A nanobody against the Apibacter DUF433 domain-containing protein

The nanobody covered a largely nonpolar surface of the DUF433 domain-containing protein from Apibacter, made up of a short strand, its flanking loops and the neighbouring helices. All structures and binding effects described here were computed, and none was measured.

Target sequence: MNIKIKEEYISTIIGYNGSALPLGKRNNEELIILAEIAHNSNSEMLKNFFEEFPSIEEIKEFKAQDFIQKVKNVRSTKKKSQS

Starting nanobody (VHH) sequence: QVQLVESGGGLVQAGGSLRLSCAASGRHFFIVAMGWFRQAPGKEREIVGAINLFEDKTYYADSVRGRVTISRDYAQNTVYLQMNSLKPEDTAVYYCAASGNVGNVPIYDESYYQYWGQGTQVTVSS

In silico complex, binder last:
Amino acid sequence: MNIKIKEEYISTIIGYNGSALPLGKRNNEELIILAEIAHNSNSEMLKNFFEEFPSIEEIKEFKAQDFIQKVKNVRSTKKKSQS
Amino acid sequence: QVQLVESGGGLVQAGGSLRLSCAASGRHFFIVAMGWFRQAPGKEREIVGAINLFEDKTYYADSVRGRVTISRDYAQNTVYLQMNSLKPEDTAVYYCAASGNVGNVPIYDESYYQYWGQGTQVTVSS
């Protein structure tokens, strides 16, 4: 799943997670935080920033797959350094 | 940054009505909440009402509940405070405030707001 902000909002600045960056400058983890805020507040306005607004289930799957990928990267780095 | 301009203040007789406007400007900045506060001479500034723009939830202080309505105009990035059945004790300088940050404090708390207008005088004669 790719988290994408609508083109018309990539320059939009909204403060959350301790910073105020344009949405186009936010990484996927920060955009997931915004999606969680939108879910928790049931905000159609915040949901409208996203090209395809992720479901709660899709957010959980993204977090699970991101964790698995980070574990694989650590294991791959250890194998490379032993060769 | 965000700039706020209040308008619509003035002199009105008790029982009358007044509509205050607050226009917010700031390219690219998204306003997540706007509030109206007031300060009478010799008193602390107090909340009148506020709106969470991303949840469409409103708050009104008990002293004005049932007499005021907050509305907004997305096209002009403007929030309105409609005040009805005005009383002399409503006499105060009314301030518009705005926040660009999703925060943990309630929207009726002054610390939620980073941007403030200059204020507009409302005077209610008996």

Residues are numbered sequentially along each chain, without an antibody numbering scheme. At the start, the binder's CDR1 and CDR3 made backbone hydrogen bonds to the target strand at Ile13 and Gly15, respectively, while CDR2 lay against target Ser41, Ser43 and Leu46. Each candidate was made from the best design so far and compared with it.

Candidate 1. The binder mutations F29R and G100L were together expected to hurt, and were not kept. In CDR1, Arg29 touched target Ile13 as Phe29 had, and in CDR3, Leu100 retained glycine's backbone hydrogen bond to target Gly15. A charged group may suit isoleucine less well than an aromatic ring does, but the effects of the two mutations could not be separated.

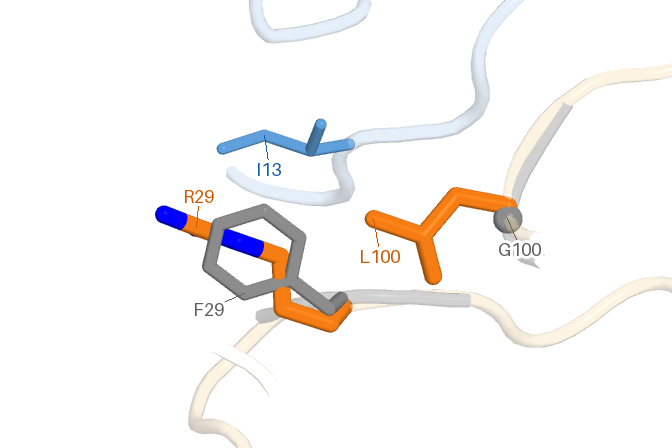
F29R and G100L with target Ile13, showing old side chains in gray, new ones in orange and target residues in blue. In every panel, a dashed line is a polar contact in that particular model; the text goes by what most predictions agree on, which may be fewer bonds.

Candidate 2. L53M in CDR2, paired with N101Q in CDR3, was predicted to hurt, so both were dropped. Binder residue 53 only grazed target Met45 in either form, and Gln101 met target Gly15 just as Asn101 had. The longer side chains found no new partners, while binder Phe30 lost touch with target Thr12.

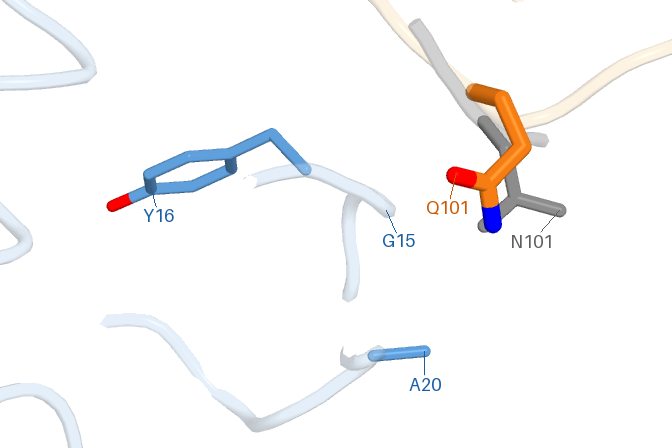
N101Q with target Gly15, Tyr16 and Ala20.

Candidate 3. F54Y in CDR2 was expected to help, and this became the best design so far. Like phenylalanine, binder Tyr54 rested against target Ser41, Ser43 and Leu46, with its backbone hydrogen-bonded to Ser43. The unchanged contacts did not explain the gain, though a ring with a polar tip plausibly suits a spot where serines border a leucine.

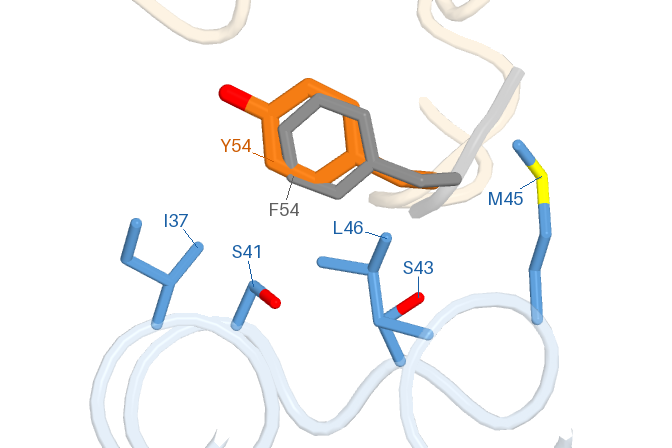
F54Y with target Ile37, Ser41, Ser43, Met45 and Leu46.

Candidate 4. With G100P in CDR3, the expected effect was to hurt binding, and glycine stayed. The backbone hydrogen bond to target Gly15 survived, and binder His28 even gained side-chain contact with target Ile13. Proline restricts backbone angles and may have strained the loop, but the contacts showed no clear cause.

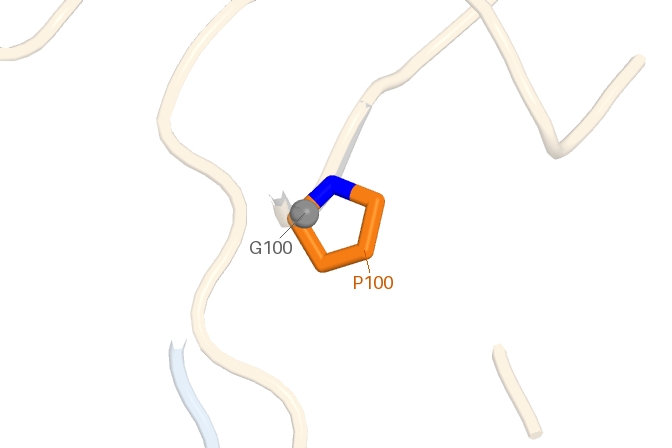
G100P, with no target residue close enough to be drawn.

Candidate 5. L53I in CDR2 was expected to hurt and was set aside. Isoleucine, like leucine, only brushed target Met45, and binder His28 again settled against target Ile13. Nothing in these contacts accounted for the result; branching closer to the backbone might have fitted the binder's own loop less well.

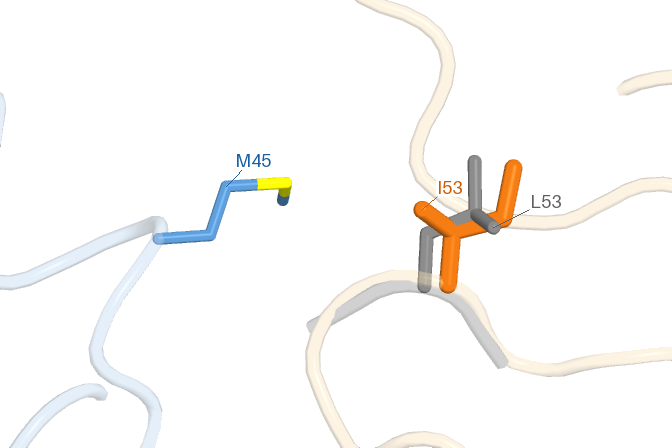
L53I with target Met45.

Candidate 6. Combining F29V with G100L was predicted to hurt, and neither was carried forward. Binder Val29 scarcely reached target Ile13, which the phenylalanine ring had covered, while Leu100 kept the backbone bond to target Gly15. Reduced nonpolar contact was a plausible cost. However, Leu100 was also present in candidate 1 and could have contributed to both results.

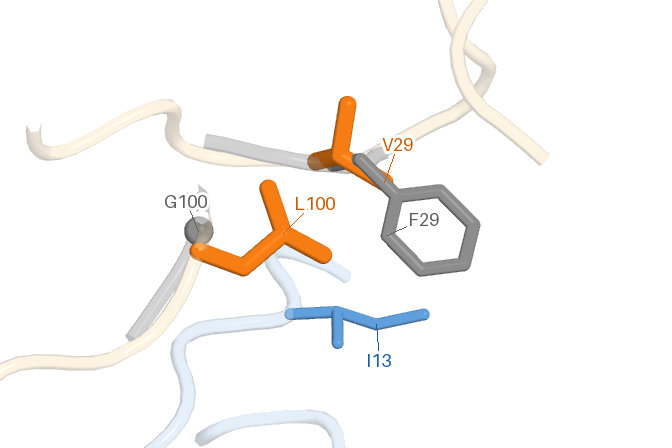
F29V and G100L with target Ile13.

Candidate 7. Two CDR3 mutations, G100T and V102I, were jointly expected to help, and both entered the best design so far. Both positions kept their backbone bonds to target Gly15, and Ile102 lay against target Ile14 and Ile37, as valine had. Binder His28 gained contact with target Ile13, and binder Phe30 lost target Thr12. Isoleucine's extra carbon may have filled the nonpolar site better, or threonine may have steadied the loop; neither mutation was tested alone.

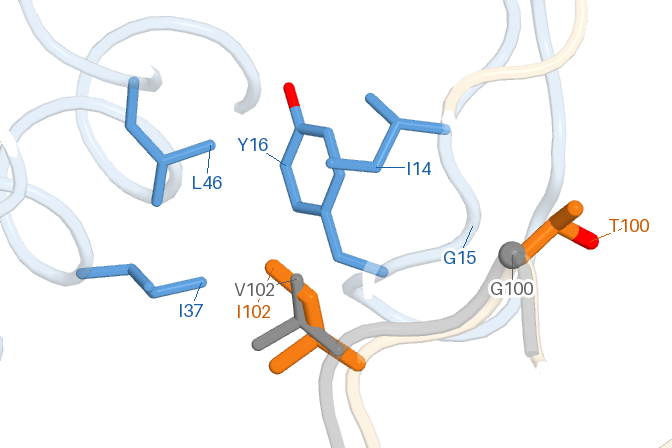
G100T and V102I with target Ile14, Gly15, Tyr16, Ile37 and Leu46.

Candidate 8. N101D in CDR3 was expected to hurt, and the binder kept Asn101. Asparagine had touched only target Gly15, whereas aspartate also reached Tyr16 and hydrogen-bonded to the backbone of Asn17 and Gly18. Binder Phe30 and Ile102 gained target Leu46 and binder Tyr54 gained target Ile37, although binder Val32 lost target Ile14. The richer contacts did not explain the outcome. One possibility is that the new bonds failed to repay the cost of stripping water from a charged group.

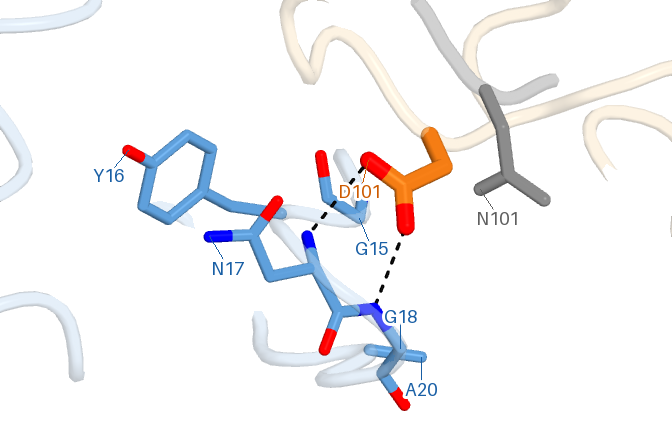
N101D with target Gly15, Tyr16, Asn17, Gly18 and Ala20.

Candidate 9. H28S in CDR1 and I102S in CDR3 were expected to hurt badly, and were discarded. Binder His28 had touched target Ser11 and Ile13, and Ile102 had touched target Ile14 and Ile37, each also bonding to the strand's backbone. The double mutant could not be placed reliably on the target, so its contacts were unknown. Small polar serines probably removed support from both loops, though the share of each was unclear.

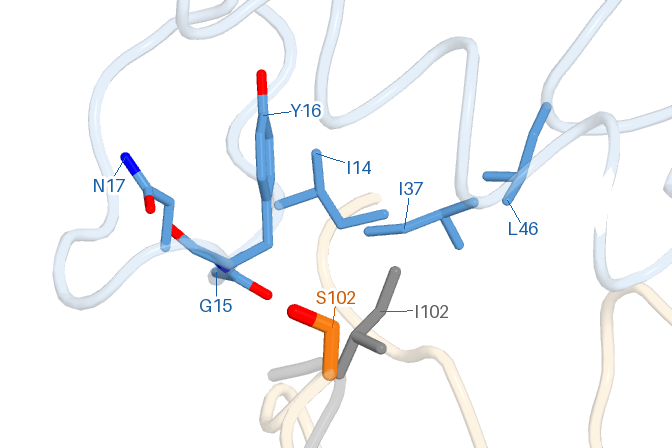
I102S laid onto the earlier design's pose, with target Ile14, Gly15, Tyr16, Ile37 and Leu46.

Candidate 10. For Y54E in CDR2, the prediction was that it would hurt severely, so tyrosine remained. Glutamate gave up the contacts with target Ser41, Ser43 and Leu46, including the hydrogen bond, and touched only Met45. Binder Glu55 lost target Ser41 and framework Tyr74 lost target Met45, although binder Ile102 gained target Leu46. A flexible, charged side chain was apparently a poor substitute for a ring on this partly nonpolar patch.

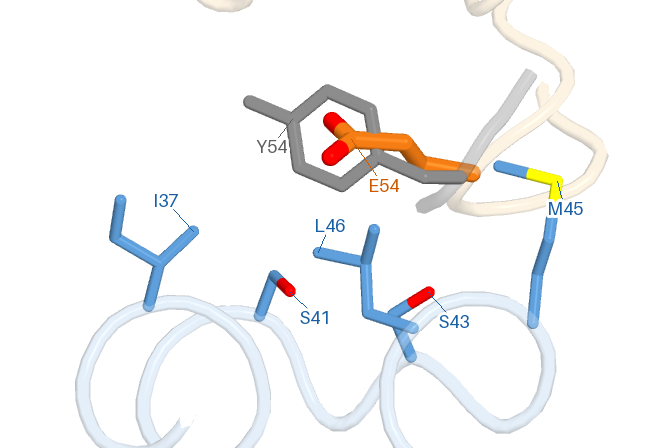
Y54E with target Ile37, Ser41, Ser43, Met45 and Leu46.

Candidate 11. F30Y in CDR1 came with N101Q in CDR3, a pairing expected to hurt and not retained. Binder Tyr30 kept target Met45, Phe49 and the backbone bond to Ile13, but exchanged Ile14 for Thr12. Gln101 still touched target Gly15, and binder Tyr54 replaced Tyr74 against target Met45. The hydroxyl may have nudged the ring out of its nonpolar seat, but Gln101, shared with candidate 2, could also have been responsible.

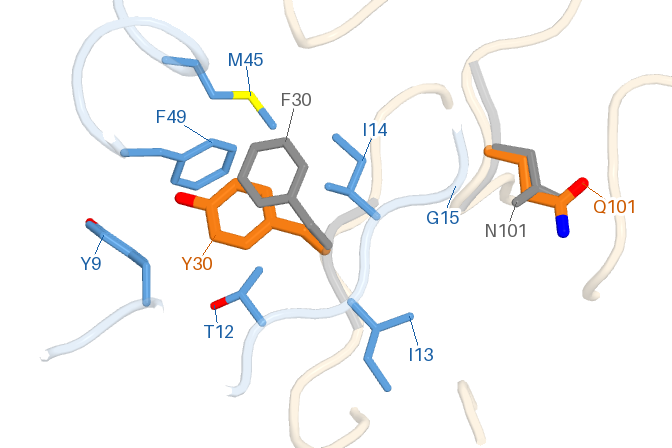
F30Y and N101Q with target Thr12, Ile13, Ile14, Gly15, Met45 and Phe49.

Candidate 12. N101D together with G103L, both in CDR3, was expected to help, and the pair joined the best design so far. Binder Gly103 had made no lasting contact, whereas leucine lay against target Tyr16 and Asn17. Asp101 touched target Gly15, Tyr16 and Asn17 and bonded to the backbone of Asn17 and Gly18. The shifts elsewhere resembled those in candidate 8, with binder Ile102 now reaching target Tyr16. Since candidate 8 differed only in lacking Leu103, the leucine made the difference, perhaps by burying more surface and holding the aspartate in place. Whether it needed the aspartate was not tested.

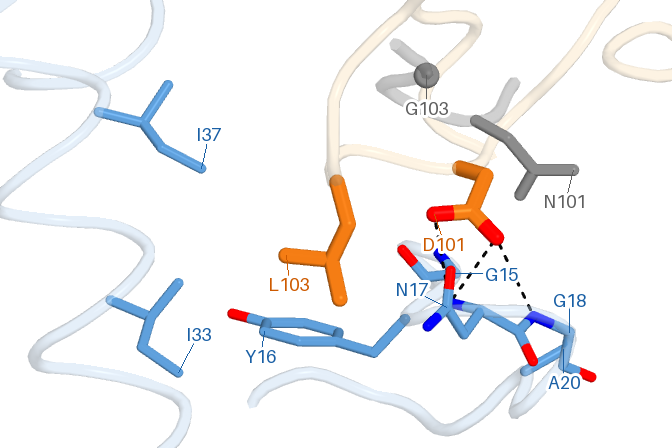
N101D and G103L with target Gly15, Tyr16, Asn17, Gly18, Ile33 and Ile37.

Candidate 13. I102M in CDR3 was expected to hurt, leaving isoleucine in place. Binder Ile102 had by then sat among target Ile14, Tyr16, Leu34, Ile37 and Leu46, and methionine kept all but Leu34. Binder Asp101 lost target Tyr16 and its bond to Asn17, while binder Tyr54 traded target Ile37 for side-chain contact with Ser43. The site seemed to prefer a compact, branched side chain to a long, flexible one.

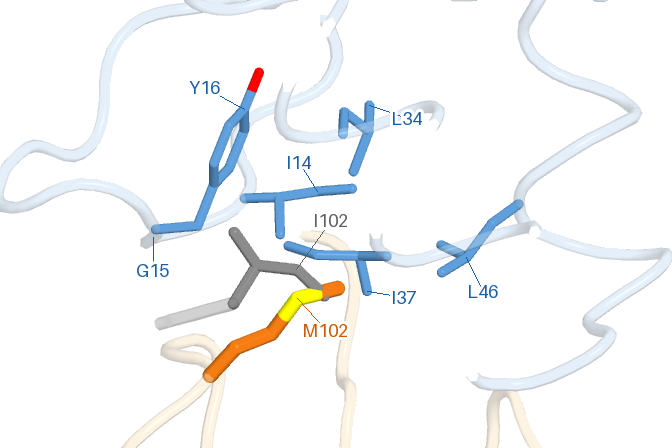
I102M with target Ile14, Gly15, Tyr16, Leu34, Ile37 and Leu46.

Candidate 14. Y54S in CDR2 was predicted to hurt greatly and was rejected. Serine preserved the backbone hydrogen bond to target Ser43 and still touched Leu46, but no longer reached Ile37 or Ser41. A hydroxyl and the backbone bond were evidently not enough, suggesting that the ring's bulk supplied much of this position's value.

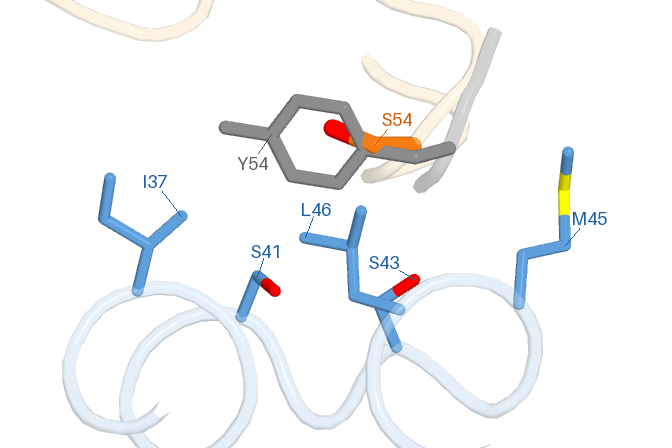
Y54S with target Ile37, Ser41, Ser43, Met45 and Leu46.

Candidate 15. F30V in CDR1 plus L53M in CDR2 was expected to hurt, and both were left behind. Binder Val30 held on to target Ile14, Phe49 and the backbone bond to Ile13, but lost Met45 and Leu46. Met53 remained at the fringe of target Met45, and binder Tyr54 gained contact with target Ser43 and Met45. Valine was probably too short to span strand and helix, though Met53, also in candidate 2, may have contributed.

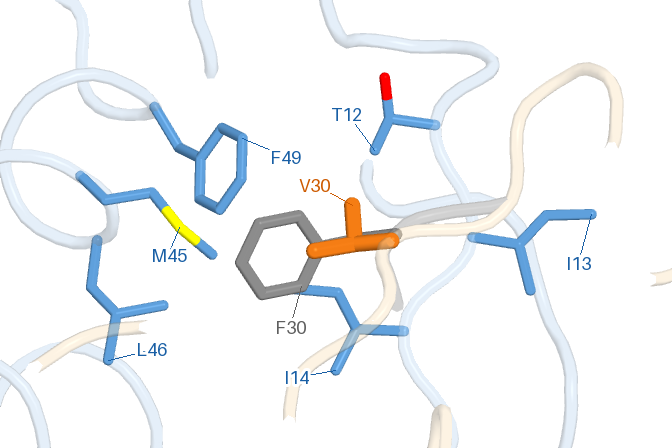
F30V with target Ile13, Ile14, Met45, Leu46 and Phe49.

Candidate 16. F30W in CDR1 and D101G in CDR3 were expected to hurt heavily, and neither was adopted. No dependable binding arrangement emerged. Tryptophan may have been too large for binder Phe30's place among target Ile14, Met45, Leu46 and Phe49, while glycine removed the side chain that had bonded to the backbone of target Asn17 and Gly18. Either change, or both, could have been the cause.

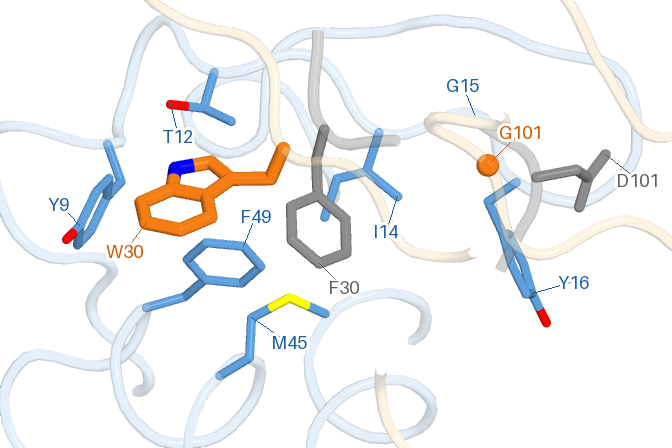
F30W and D101G with target Ile14, Gly15, Tyr16, Met45 and Phe49.

Candidate 12 was the best design overall, carrying F54Y, G100T, N101D, V102I and G103L. It was predicted to bind far better than the starting nanobody, and its interface was modelled with confidence.

Final sequence: QVQLVESGGGLVQAGGSLRLSCAASGRHFFIVAMGWFRQAPGKEREIVGAINLYEDKTYYADSVRGRVTISRDYAQNTVYLQMNSLKPEDTAVYYCAASTDILNVPIYDESYYQYWGQGTQVTVSS

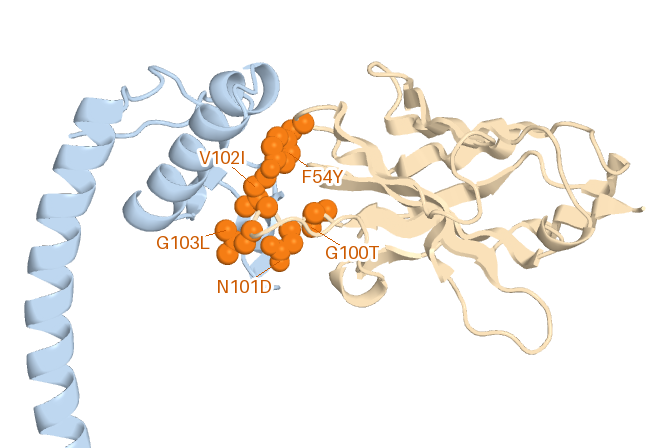
The whole final complex, with the target in pale blue, the binder in pale orange and the side chains that differ from the start as orange spheres.

The predictions favored a binder that paired its backbone with the target strand, through His28 and Phe30 at target Ile13 and through Thr100 and Ile102 at target Gly15, and filled the adjacent nonpolar surface. That meant a branched hydrophobic residue at binder position 102, between target Ile14 and the helices, and an aromatic ring at 54, with tyrosine preferred, over target Ile37, Ser41 and Leu46. Leu103 was favored against target Tyr16 and Asn17, and Asp101 was favored only alongside it. Phenylalanine remained the choice at binder positions 29, against target Ile13, and 30, against target Ile14, Met45, Leu46 and Phe49, although their replacements were tested only in pairs.

The predictions most clearly disfavored glutamate or serine at binder position 54, and the combinations H28S with I102S and F30W with D101G. They also argued against isoleucine at 53, proline at 100 and methionine at 102.